Mutations in a minibinder against a Csu type fimbrial protein

Target, a Csu type fimbrial protein from the Brucella/Ochrobactrum group: MASAAFIPVASAKTTTGKLTVKINIGQACQVTSGDNSLIDFGYVDDITHNVEAQTSDTSGIEVKCGKDIAYTIGLDDGQSPSEPGPAFRRMKSAAGNFVPYRLFKDSQRTTQWGTDPNSVKATGTGEVQKFPVYAKIFNQDATPPAGEYTDIVSVIVTY

Starting binder, 64 residues: MIKVKENKEYKRYTIYYYDEEDGEEKSIDIYLMKRSEAVFVKDPDGVWHTLEGKKKEIEELLER

The site consisted mainly of target loops, spanning Ser82 to Phe88, Arg109 to Gln112, Pro117 to Asn118 and Phe138 to Asp141, together with Arg102 on a strand. The binder's fifth strand made backbone hydrogen bonds through Trp48 and Thr50 to target Gln112 and Thr110, and Trp48 also lay against target Pro86, Ala87 and Phe88. Binder Glu9, Tyr10 and Tyr31 met the Ser82 to Phe88 loop, while binder residues 35 to 38 ran along the Phe138 to Asp141 loop. All structures and outcomes were computed from models of the interface, not measured.

The first candidate, M33L+V47I, left predicted affinity essentially unchanged. Binder Leu33 only grazed target Arg102, as methionine had, and Ile47 rested on target Pro117 as valine had. These conservative hydrophobic exchanges preserved the local contacts, and the starting binder remained the best design so far.

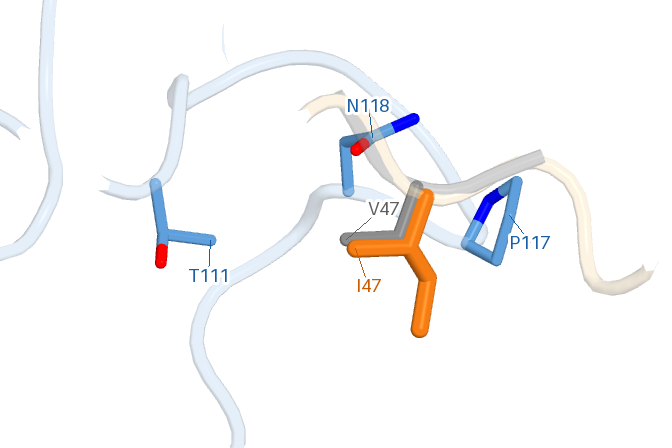
V47I near target Thr111, Pro117 and Asn118, with the old side chain in gray, the new one in orange and target residues in blue. In every panel, a dashed line is a polar contact in that particular model; the description keeps to bonds found in a majority of the models.

F40Y+T50K produced a large predicted loss, and the binder could not be placed reliably. On neighboring binder strands, Phe40 had lain against target Arg102, Gln112 and Phe138, while Thr50 had contacted Thr110 and Phe138. An added hydroxyl or a long, positive side chain may have fitted poorly near Arg102, but the two effects were not separated.

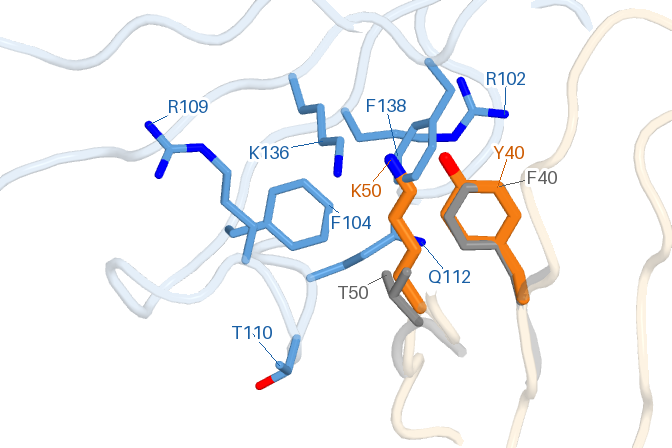
F40Y+T50K laid onto the earlier pose, near target Arg102, Thr110, Gln112 and Phe138.

E37A was predicted to be about neutral and was not kept. Binder Glu37 had rested against target Asn139 and hydrogen bonded to it through the backbone. Alanine gave up the packing but still made backbone bonds, suggesting that the glutamate side chain contributed little.

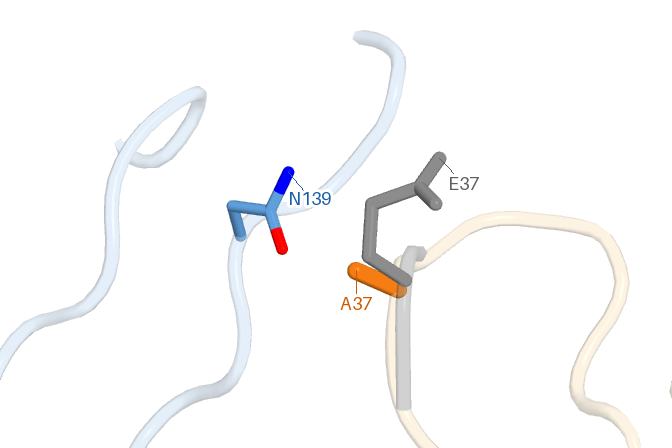
E37A beside target Asn139.

S36G+E37D was expected to reduce affinity. Ser36 in the binder loop had lain against target Phe138, Asn139 and Gln140, whereas glycine only brushed Asn139 and Asp141. Asp37 also lost the bond and packing with Asn139. Shortening both residues appeared to loosen this loop's hold.

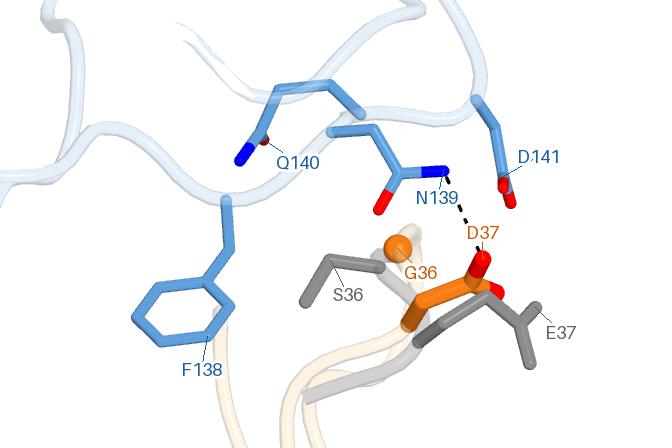
S36G+E37D alongside target Phe138, Asn139, Gln140 and Asp141.

Y31W also gave a predicted loss. On the binder's third strand, tryptophan contacted target Phe88 just as tyrosine had, so the larger ring found no new partner. The backbone bond from binder Gly46 to target Asn118 disappeared, possibly because the extra bulk shifted the binder.

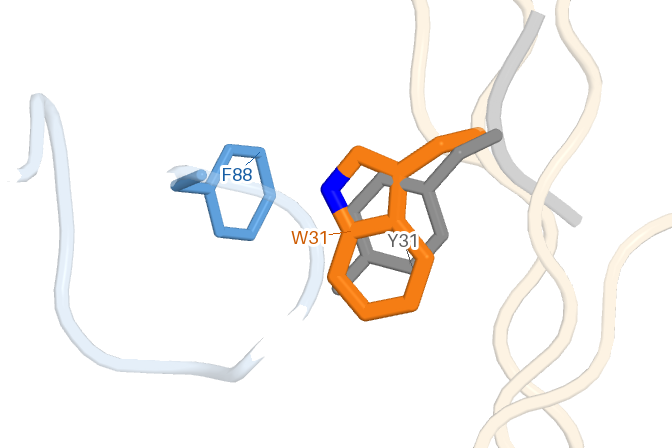
Y31W next to target Phe88.

With Y10L+S36G, affinity was expected to fall. Tyr10, on the binder's second strand, had hydrogen bonded to target Glu83 and lain against Glu83 and Phe88. Leucine, lacking both ring and hydroxyl, kept no consistent contact, and Gly36 only skimmed target Asn139. Either mutation could have contributed.

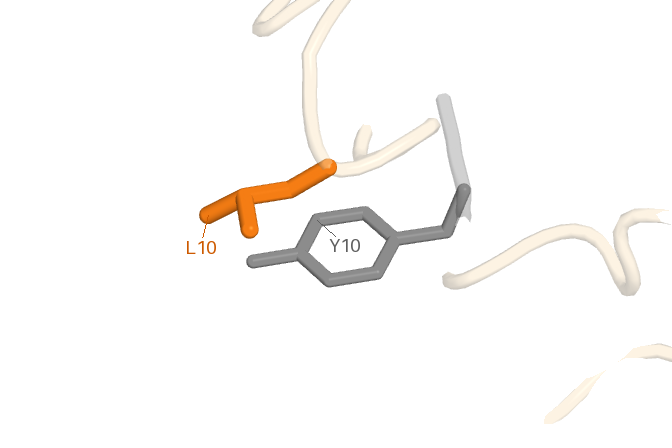
Y10L with the old binder laid onto the new pose, and no target residue close enough to be drawn.

Y10F+R35L resulted in a predicted loss. Binder Phe10 preserved the packing against target Glu83 and Phe88 but had no hydroxyl to bond to Glu83. In the binder loop, Leu35 kept the backbone bond to target Asp141 but lost the salt bridge and packing that arginine had provided. The loss could have come from either site.

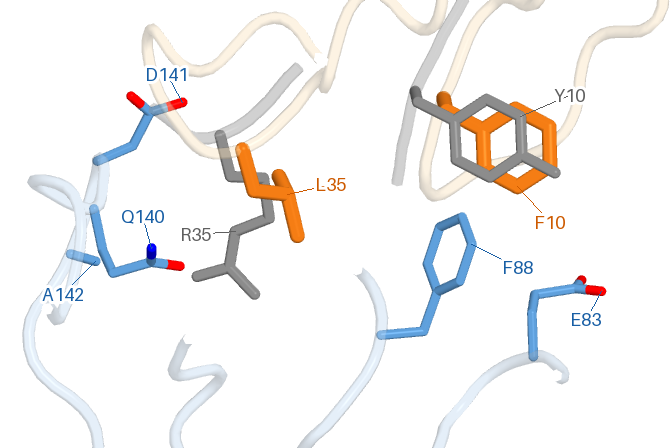
Y10F+R35L with target Glu83, Phe88, Gln140 and Asp141.

D45N was expected to enhance affinity and became the best design so far. This binder loop residue made only glancing contact with target Pro117, both before and after. The mutation removed a negative charge with little change in shape, but the contacts did not explain the gain.

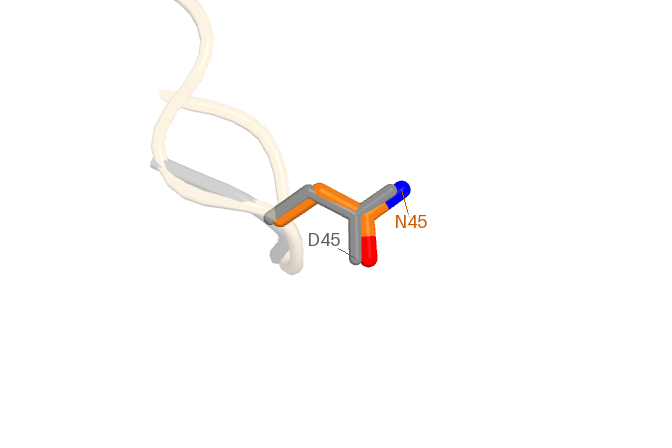
D45N, with no target residue close enough to be drawn.

On the Asn45 background, F40L+E52M gave a large predicted loss. Binder Phe40 had bridged target Arg102 and Phe138, whereas leucine reached only Arg102. Binder Met52 settled against Phe138 but gave up the glutamate's salt bridge to target Lys136. Losing the aromatic ring was a plausible cause, although this pair did not isolate it.

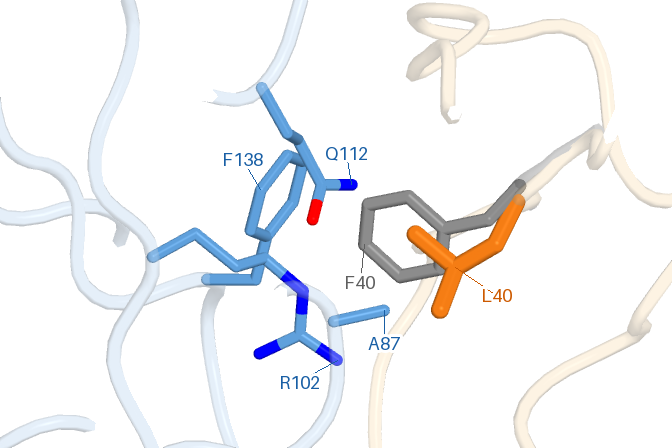
F40L among target Ala87, Arg102, Gln112 and Phe138.

S36G alone was expected to reduce affinity. In the best design so far, binder Ser36 only lightly touched target Phe138, Asn139 and Gln140. Glycine formed a backbone hydrogen bond to target Asp141, but binder Arg35 lost its salt bridge, packing and backbone bond with that residue. The more flexible loop apparently adopted a shape that suited arginine poorly.

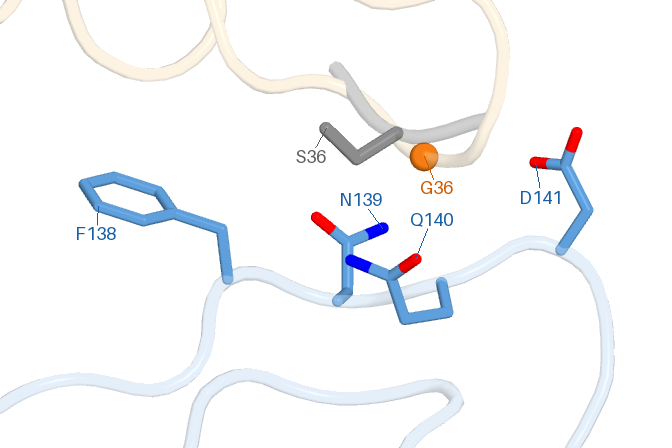
S36G beside target Phe138, Asn139, Gln140 and Asp141.

R35S+S36G brought a large predicted gain and became the best design so far, with Asn45 retained. In place of arginine's contacts with target Asp141, binder Ser35 hydrogen bonded to Gln140 and to the Asp141 backbone, while Gly36 again bonded to Asp141. The salt bridge between binder Glu52 and target Lys136 was lost. Comparison with S36G alone showed that Ser35 made the difference when glycine followed it, probably because its short side chain held a hydroxyl close to the target loop.

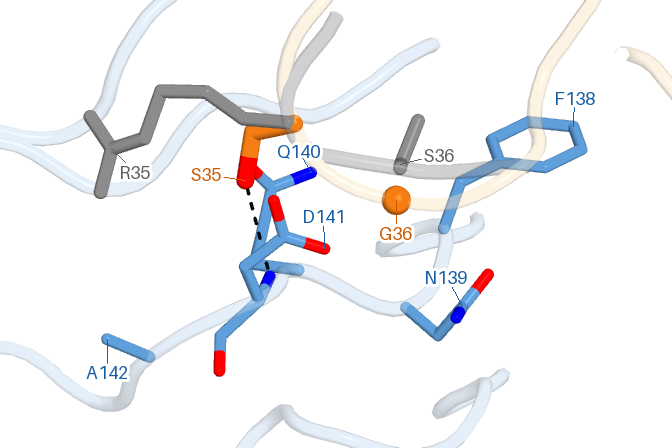
R35S+S36G along target Phe138, Asn139, Gln140 and Asp141.

Against this new reference, E9V+V47L showed a large predicted loss and yielded no dependable model of the complex. Binder Glu9 had hydrogen bonded to target Ser82, despite lying near the like charge of Glu83, and Val47 had rested on target Pro117. Valine at position 9 could not make that side-chain bond, and leucine, unlike valine or isoleucine, lacks the beta branching that favors a strand. Either might have mattered.

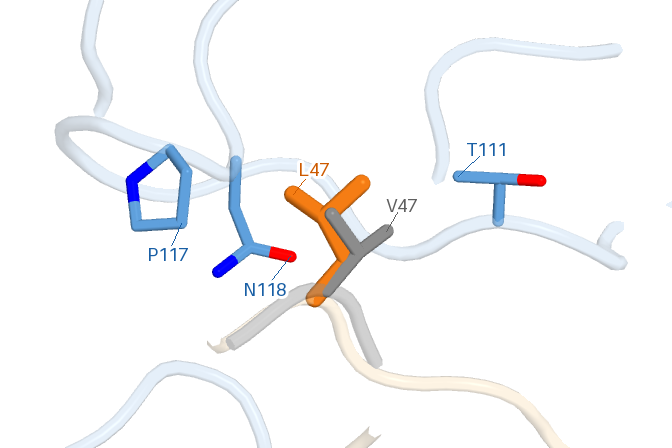
V47L laid onto the earlier pose, near target Thr111, Pro117 and Asn118.

F40T was expected to reduce affinity. Threonine hydrogen bonded to target Arg102 but lost the ring's packing against Arg102 and Phe138, and binder Gly46 no longer bonded to target Asn118. This single mutation suggested that a broad, flat face at position 40 was worth more than a small polar contact.

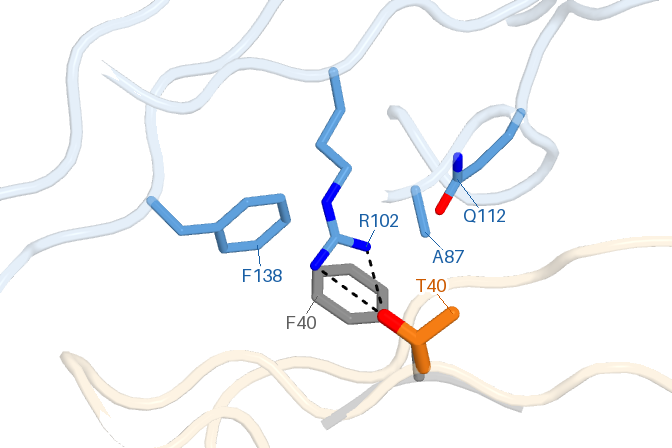
F40T among target Ala87, Arg102, Gln112 and Phe138.

For K34Y+A38T, the predicted loss was large. Binder Tyr34 remained at the fringe of target Asp141, like lysine, and Thr38 contacted target Phe138, like alanine. Binder Glu52 even gained contacts with target Asn50, Lys136 and Phe138. Threonine may have been too bulky against Phe138, but the contacts offered no clear explanation.

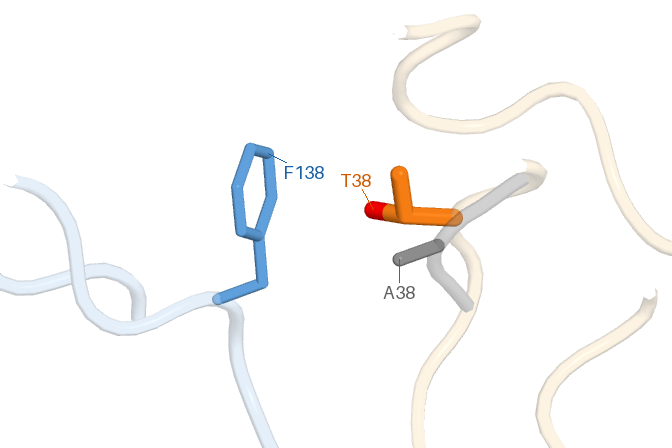
A38T beside target Phe138.

S35K was expected to reduce affinity sharply. Binder Lys35 lost serine's hydrogen bonds to target Gln140 and Asp141 and only brushed that loop, forming no salt bridge with Asp141 despite its charge. The return of the bridge from binder Glu52 to target Lys136 did not compensate.

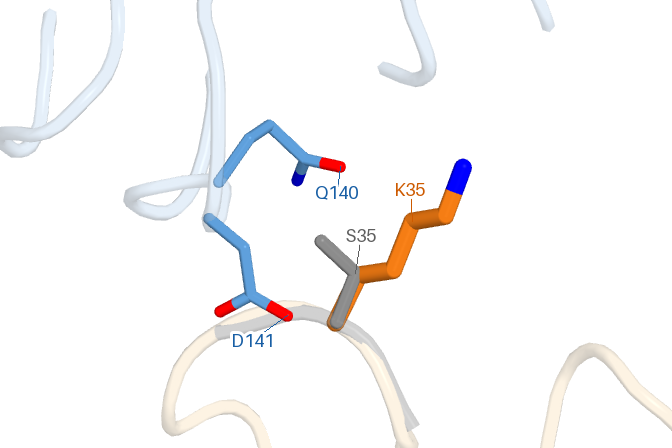
S35K near target Gln140 and Asp141.

S35K+G36S likewise gave a large predicted loss. Binder Lys35 made a backbone bond to target Asp141 and Ser36 rested against Gln140, but the bonds previously made by the Ser35 side chain and by Gly36 were gone. Restoring serine at position 36 therefore did not rescue lysine.

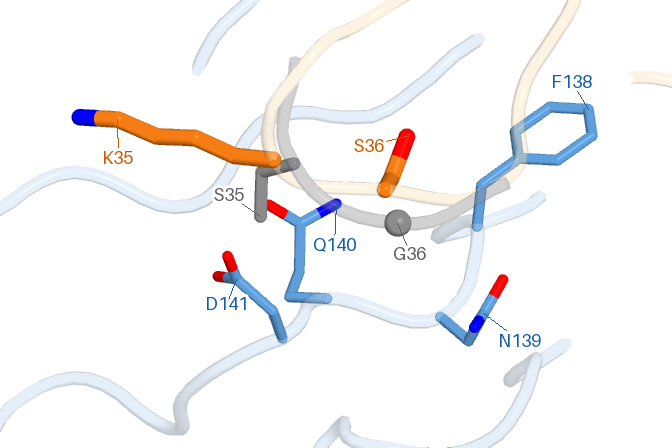
S35K+G36S alongside target Phe138, Asn139, Gln140 and Asp141.

G46S+H49F led to a large predicted loss, with the binder's placement left uncertain. On the fifth strand, Gly46 had made a backbone bond to target Asn118, and His49 had lightly touched target Thr110 and Thr111. Serine may have disfavored a backbone shape open to glycine, or phenylalanine may have suited the polar threonines poorly.

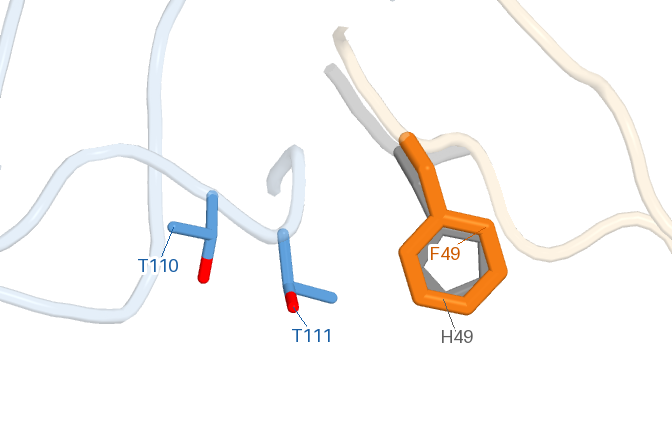
H49F laid onto the earlier pose, near target Thr110 and Thr111.

Y10H+A38Y was expected to reduce affinity greatly, and no reliable complex was obtained. Binder Tyr10 had engaged target Glu83 and Phe88, and Ala38 had sat against target Phe138. Histidine has a shorter reach than tyrosine, while a large ring at position 38 could crowd Phe138, although neither effect was isolated.

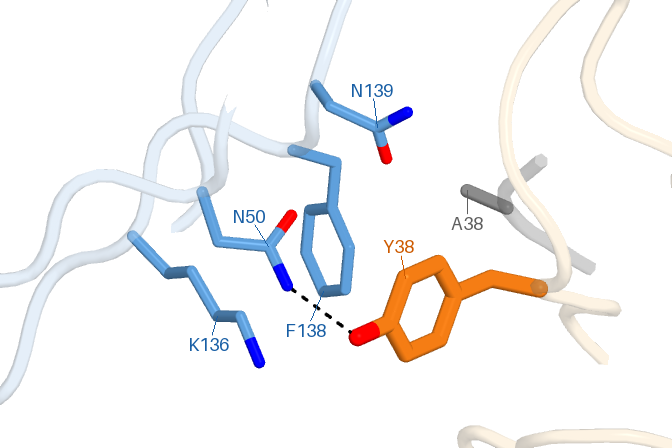
A38Y laid onto the earlier pose, near target Asn50, Lys136, Phe138 and Asn139.

S35Q caused a large predicted loss. Binder Gln35 lay against target Asp141 and bonded to it backbone to backbone, but did not reproduce serine's side-chain bonds. New links from binder Asn7 to target Glu83 and from Glu52 to target Lys136 did not offset this. Polarity alone seemed insufficient, since glutamine, like arginine and lysine, was probably too long for this position.

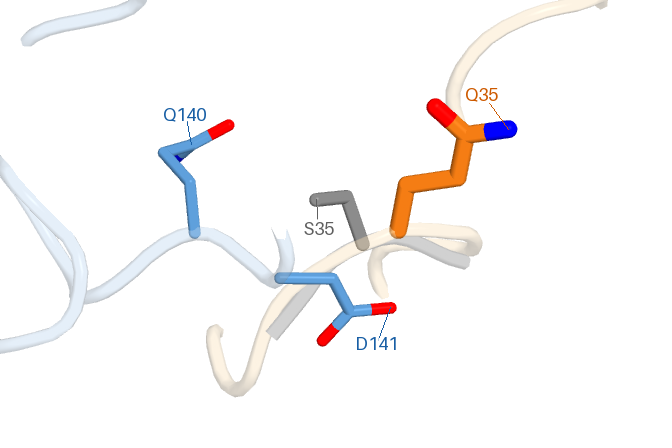
S35Q near target Gln140 and Asp141.

The best design overall carried R35S+S36G+D45N, with a confidently modelled interface and a large predicted gain over the start.

Final binder: MIKVKENKEYKRYTIYYYDEEDGEEKSIDIYLMKSGEAVFVKDPNGVWHTLEGKKKEIEELLER

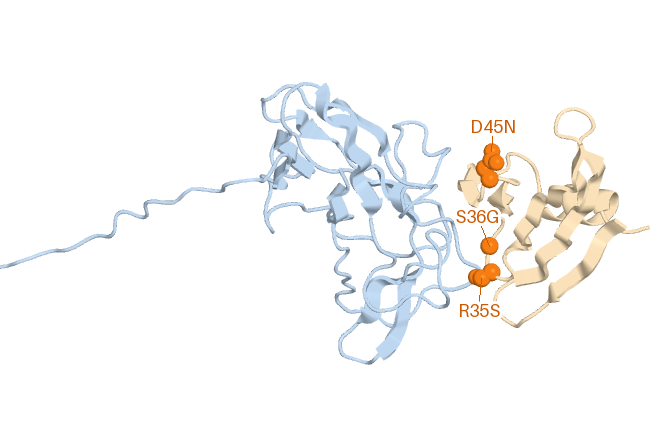
The final complex, with the target in pale blue, the binder in pale orange and the side chains that differ from the start as orange spheres.

Taken together, the predictions favored a short hydrogen-bonding side chain, serine, at binder position 35, facing target Gln140 and Asp141 and followed by Gly36. Arginine, lysine and glutamine did worse there, and Gly36 was unfavorable while Arg35 remained. Phenylalanine was preferred at position 40, spanning target Arg102 and Phe138, and tyrosine over tryptophan at position 31, against Phe88. Asparagine was favored over aspartate at position 45, for reasons that remained unclear.

The favored interface also retained binder Trp48 against target Pro86 to Phe88, and backbone bonds from Gly46, Trp48 and Thr50 to target Asn118, Gln112 and Thr110. Trp48 was never varied, and support for Gly46 and Thr50 came only from paired mutations. The same caution applied to keeping Glu9 for target Ser82, the ring and hydroxyl of Tyr10 for Glu83 and Phe88, and the small Ala38 against Phe138. Alanine at 37 and isoleucine at 47 appeared tolerated. The predictions argued against long side chains at 35, smaller ones at 40 and probably added bulk at 38, and against preserving the salt bridges to Asp141 or Lys136 at the expense of close hydrogen bonding with the target loop.